# Side-chain chemistry of a minibinder against phospholipase D

This largely helical site on phospholipase D posed a problem of mixed chemistry. Nonpolar side chains lay among hydroxyl-bearing and charged ones, so a binder had to cover greasy surface without stripping water from polar groups and leaving them unpaired.

Target sequence: MSNAARATSIEVYYAPEDEPLTKLSKIYDHASRYIYVAVFGLTSPLAVKGLVEAKKRGLDVRVITDRERLGDQKQKTAVETLHLAGIPILVNQHDGLMHLKQVVIDDEINASGSMNHTGSGNRYNDERLDVIRDHAITAQAKQKFLTMWNDQQRYNLWKP

Starting 93-residue minibinder: MKTAKELVSEHKKELKELAKMVLKIAKNIYSKDARKNVKKGFKGLRKKRKKILKSRGRISQDAIVFLMFIAFVLIYLLDEILEEVERYERRRR

The two are predicted to dock like this:
Amino acid sequence: MSNAARATSIEVYYAPEDEPLTKLSKIYDHASRYIYVAVFGLTSPLAVKGLVEAKKRGLDVRVITDRERLGDQKQKTAVETLHLAGIPILVNQHDGLMHLKQVVIDDEINASGSMNHTGSGNRYNDERLDVIRDHAITAQAKQKFLTMWNDQQRYNLWKP
Amino acid sequence: MKTAKELVSEHKKELKELAKMVLKIAKNIYSKDARKNVKKGFKGLRKKRKKILKSRGRISQDAIVFLMFIAFVLIYLLDEILEEVERYERRRR
């Protein structure tokens, strides 16, 4: 039986009340195959810990983030920690921002919305996170991520 | 001269002292010196981060990742403190 037999669900979380990044980090704890992150802001210790632990479990963990955000010291040290854990990181070199805030997990989950993966995105700003459990939507998000990942003209491997 | 175990232990001890410094800064967040103390805290953590990285090849990669994560948490906490200092300064205008 294909994954098409599972019912679609959408869970919606609002910051600050629901702490959506805390929810997402718990989803990382149960991931079993891969976690693909494309996010503009990535500074939260919760997010970094979840990705490092997933990598230690043997998952395929990949990160795309914004080149100019790496001028922020918190994001630079977060990315350095991920890199030391063996997580490959790409940064854009095209004009404009890599401004997505989305995650693709296990062909099952597409988590997306307004929320950067930051402390303020979790507990301070008004933010929305949609956790979409749908095979077709997740497949589309995975395809978008991999198209970006394989585009060596627009994205470069980050090295310290 | 030092074993890998001893080097990791030294880094852990120094990170514990830096954590105490961050806590002290947080306890004095509304003082006139709060911004200055935060700046000193960032300088100390940047220096410690460099020292941990110089241990690559002498301790395991898992140890480097763990120590760098702890240093990152402390940098994160200092930035949270700085944001609160800035909010407090705006309210006092």

All structures and binding effects were computed and await experimental confirmation. Each round mutated the running best, which was replaced only when a variant improved on it.

## The patch around target L84

Round 1 made V65Y in binder helix 3, where valine rested against target L84 and A85. In a word, predicted binding was worse. The tyrosine kept A85 and reached target K56 but left L84, while binder F69 lost target T81. The ring was probably too bulky to sit where valine had.

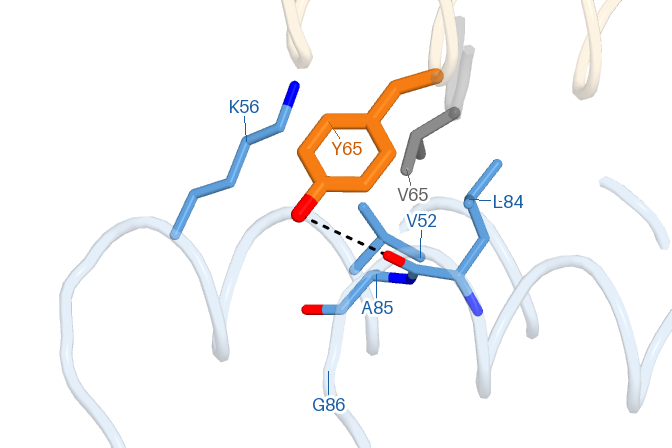
V65Y near target K56, L84 and A85, with the old side chain gray, the new one orange and target residues blue. Only one of the repeated predictions is pictured each time, with dashes for its possible hydrogen bonds; the description keeps to bonds found in a majority of the models.

Round 2 combined R46S, V65T and F69L. Binder R46 grazed target Q73, V65 met target L84 and A85, and F69 covered target P45, V48, K49 and T81. The combination was estimated to diminish binding sharply. No reliable bound structure emerged, and the loss could not be assigned to any one mutation.

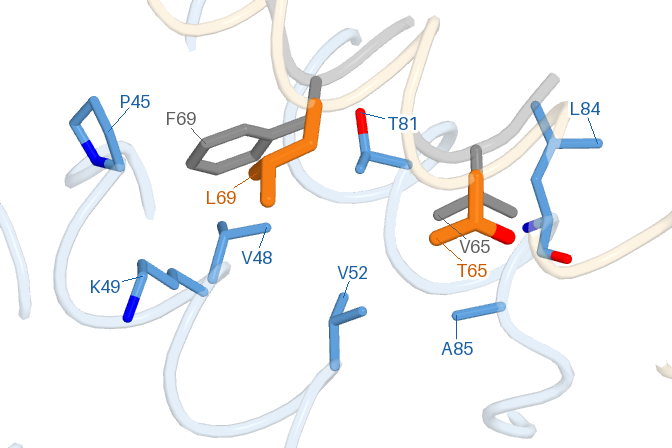
F69L and V65T with target P45, V48, K49, T81, L84 and A85.

Round 3 introduced L53F in helix 2, replacing a leucine that leaned on target L84. It was a large setback for predicted binding. The complex could not be modelled with confidence, so crowding by the ring remained only a possible cause.

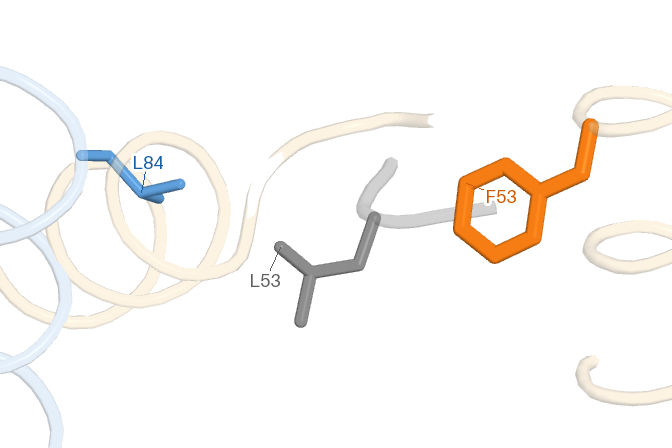
L53F beside target L84, with the variant laid onto the earlier design's pose.

## The surface around target P45, K74 and T77

Round 4 made Y76F in helix 3, where tyrosine lay against target P45 and K74. The mutation was a gain for predicted binding and was carried forward. Phenylalanine touched the same residues, so the contacts did not explain the gain. Removing the hydroxyl may have lowered the cost of burying the ring.

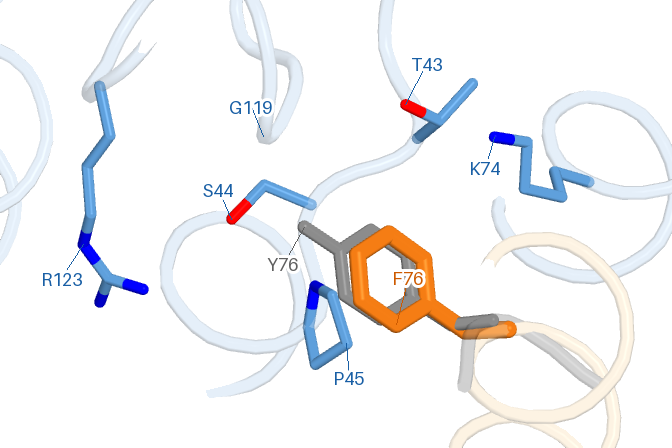
Y76F among target T43, S44, P45, K74 and G119.

Round 5 combined M68W, V73Y and E80Q. Binder M68 touched target L84, V73 touched target P45, and binder E80 formed a salt bridge with target K74. The variant was predicted to perform far worse than the running best. W68 spread across target E80, T81 and L84 and hydrogen-bonded to T81, while Y73 kept P45. However, Q80 had no stable partner, and packing was lost between binder R49 and target T77 and between binder F76 and target K74. Added bulk, lost charge or both could have been responsible.

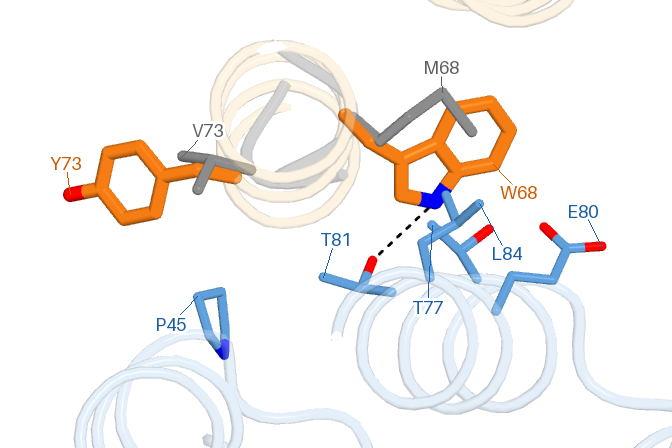
M68W and V73Y with target P45, T77, E80, T81 and L84.

Round 6 made D79S, replacing a helix 3 aspartate that lay against target K74 and paired with its charge. In short, predicted binding was far worse. The variant had no dependable placement on the target. Losing the charge pair may have mattered in this background, although an effect of serine itself could not be excluded.

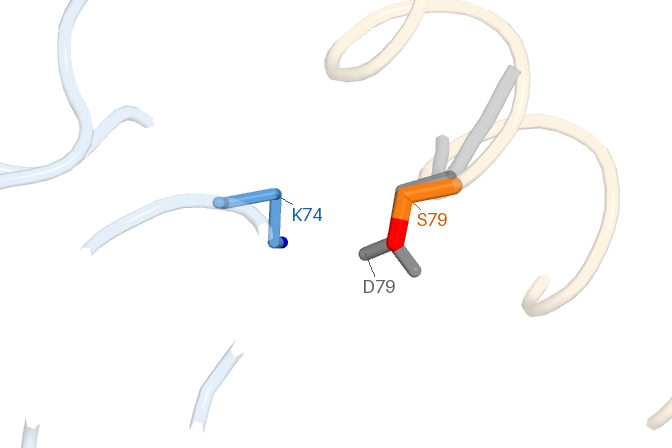
D79S beside target K74.

Round 7 made R49K in helix 2, where arginine contacted target T77 and formed a salt bridge with target E80. Modelling indicated greatly diminished binding and left the bound arrangement uncertain. Because lysine preserved the charge, arginine's longer reach and flat, hydrogen-bonding guanidinium group were probably what mattered.

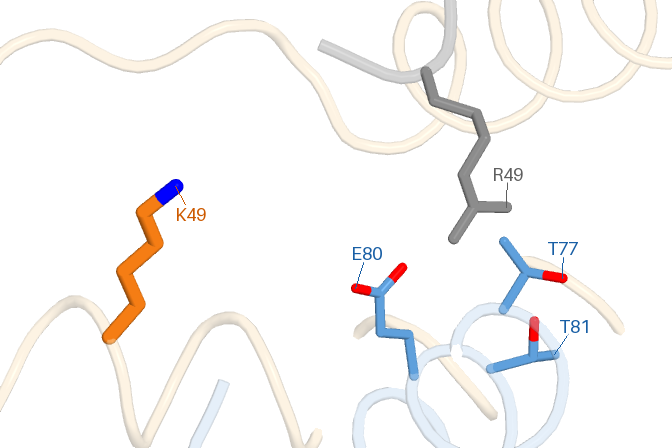
R49K near target T77, E80 and T81, with the variant laid onto the earlier design's pose.

Round 8 introduced F72H in helix 3, where phenylalanine sat among target S44, P45, V48, T77 and A78. It was a large improvement for predicted binding and was retained. Histidine still lay against target P45, T77 and A78, and it added hydrogen bonds to T77 and the backbone of T43 and A78. Its ring apparently satisfied polar groups that phenylalanine could only cover.

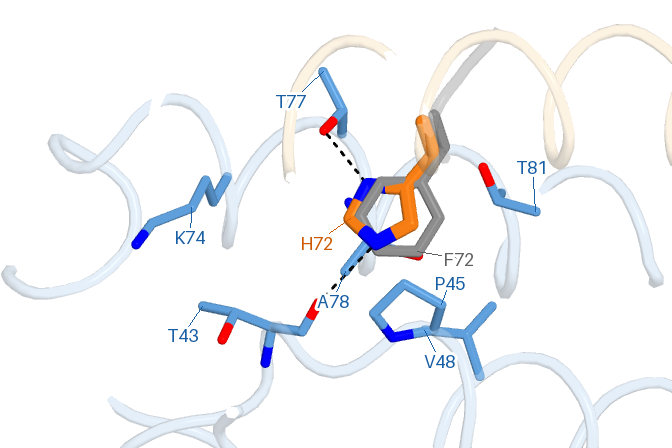
F72H among target T43, P45, V48, T77 and A78.

## The flanks at target V48 and L84

Round 9 made F69Y, altering the helix 3 ring that covered target P45, V48, K49 and T81. This was a heavy loss for predicted binding. Tyrosine kept only P45 and K49. Binder H72 also lost its hydrogen bonds to target T77 and A78, and binder I75 left target Q73. In this background, accommodating the hydroxyl seemed to disturb neighbouring contacts.

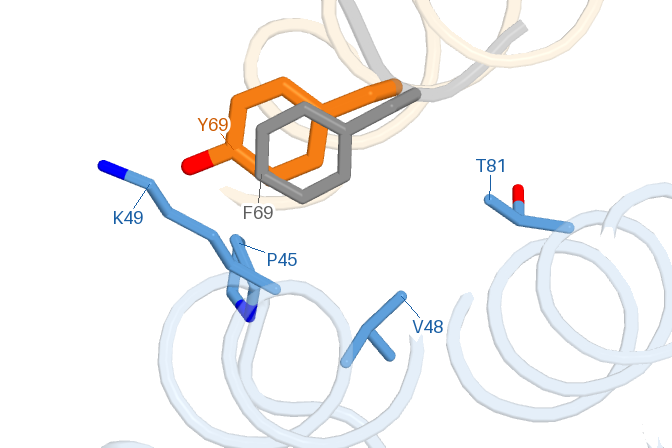
F69Y with target P45, V48, K49 and T81.

Round 10 combined R56E, Q61N and E80A. Binder loop residue R56 brushed target L84, Q61 hydrogen-bonded to that leucine's backbone, and binder E80 paired with target K74. The variant was expected to bind far less well than the running best. N61 kept the backbone bond, but E56 and A80 made no lasting contact. Binder R49 gained a hydrogen bond to target T77, whereas binder F42 lost target Q73 and F69 lost target V48 and T81. The altered charges may have shifted the binder, but no mutation was tested alone.

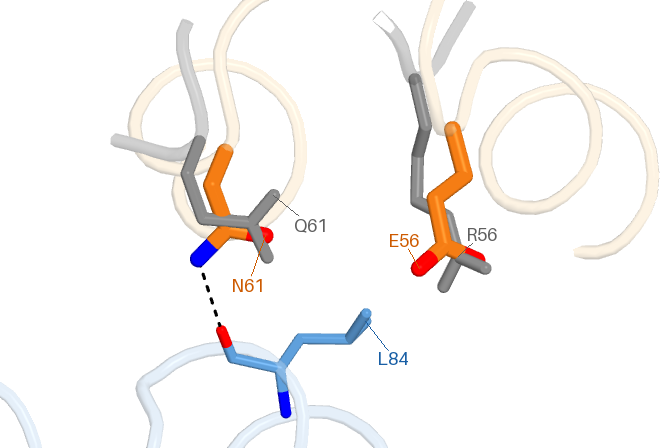
Q61N and R56E near target L84.

Round 11 made L78F at a helix 3 position with no persistent target contact. Put simply, predicted binding was worse. Phenylalanine did not engage the target either, and binder F42 lost target Q73, suggesting an indirect effect on how the binder's helices fitted together.

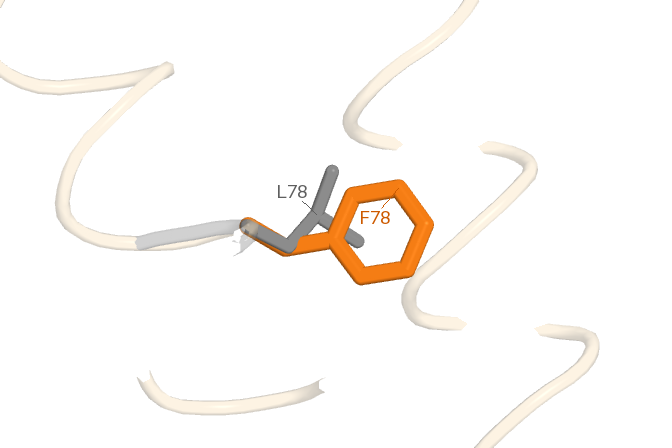
L78F, with no target residue close enough to be drawn.

Round 12 made F69H, again replacing the ring over target P45, V48, K49 and T81. Binding was estimated to fall steeply, and no trustworthy complex was obtained. A smaller, more polar ring was probably a poor match for this mostly nonpolar surface.

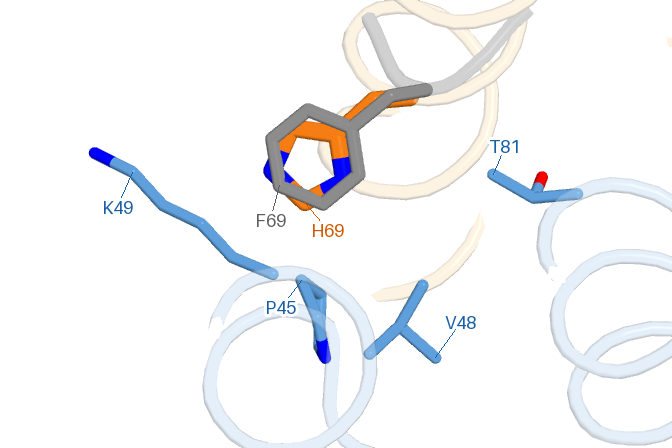
F69H with target P45, V48, K49 and T81.

## The contact face of binder helix 3

Round 13 combined M68H, I75V and D79G. Binder M68 touched target L84, I75 met target Q73 and T77, and D79 paired with target K74. Together they were an improvement for predicted binding, and all were carried forward. H68 contacted target T77, E80 and L84 and hydrogen-bonded to target E80 and T81. V75 kept the isoleucine's partners, while G79 only skimmed K74. The new hydrogen bonds may have offset the lost salt bridge, although no single mutation could be credited. Aspartate 79 was evidently dispensable in this setting.

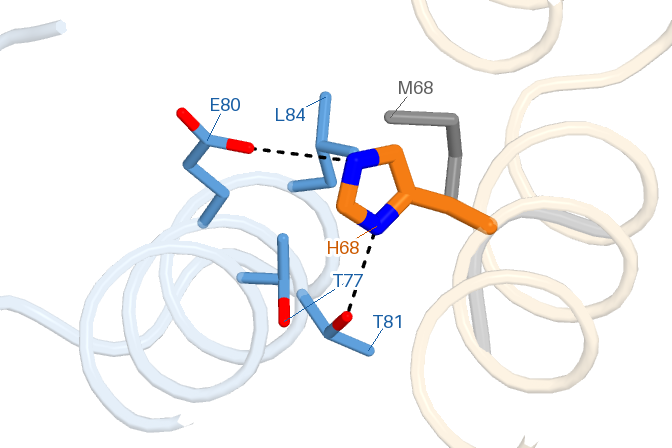
M68H with target T77, E80, T81 and L84.

Round 14 combined V73W, F76A and E80N. Binder V73 touched target P45, F76 now covered target T43, S44, P45 and G119, and binder E80 paired with target K74. The set was a large loss for predicted binding and gave no credible bound structure. Removal of the F76 ring, crowding by tryptophan and loss of charge were all plausible causes.

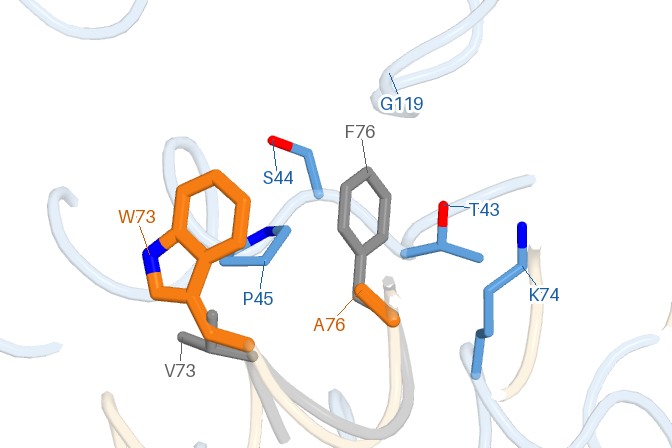
F76A and V73W with target T43, S44, P45, K74 and G119.

Round 15 made F69Y in the updated running best, where phenylalanine still covered target P45, V48, K49 and T81. The variant was predicted to perform about on par with that design and was not adopted. Tyrosine kept these contacts and hydrogen-bonded to the P45 backbone, while binder R87 lost target Y124. The contrast with round 9 suggested that the intervening mutations had changed how the hydroxyl fitted.

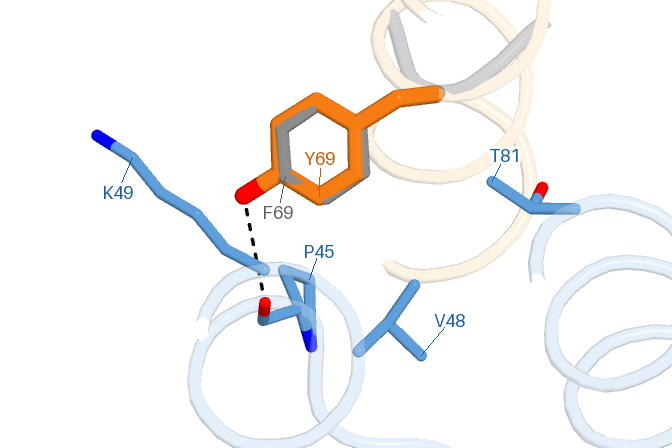
F69Y beside target P45, V48, K49 and T81.

## The whole interface

The overall best design came from round 13 and carried M68H, F72H, I75V, Y76F and D79G. It was predicted to bind far better than the start, with a confidently modelled interface.

Final sequence: MKTAKELVSEHKKELKELAKMVLKIAKNIYSKDARKNVKKGFKGLRKKRKKILKSRGRISQDAIVFLHFIAHVLVFLLGEILEEVERYERRRR

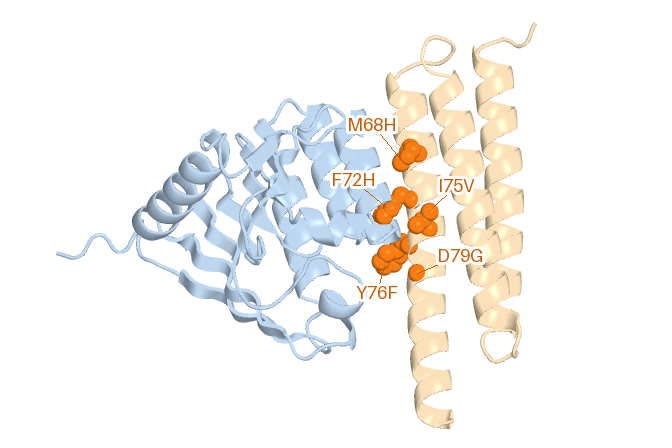
The final complex, with the target pale blue, the binder pale orange and side chains that differ from the start as orange spheres.

The predictions favored an interface carried mainly by binder helix 3, with each ring matched to its surroundings. Histidine suited position 72, where it could both pack and hydrogen-bond to target T77 and nearby backbone. Histidine at 68 played a similar role beside target E80 and T81, although it was tested only in combination. Phenylalanine suited positions 69 and 76 around target P45, while aliphatic binder residues L53, I64 and V65 enclosed target L84, whose backbone bonded to binder Q61. Among charges, the favored design kept arginine at 49 against target E80, and glutamates at binder positions 80 and 83 against target K74.

The predictions argued against aromatic bulk at binder positions 53, 65 and 78, lysine at 49 and histidine at 69. Every combination that removed binder E80 also fared poorly, though that change was never isolated. Tyrosine at 69 and loss of the acid at 79 were each tolerated in one setting and costly in another, so the predictions favored judging both together with their neighbours.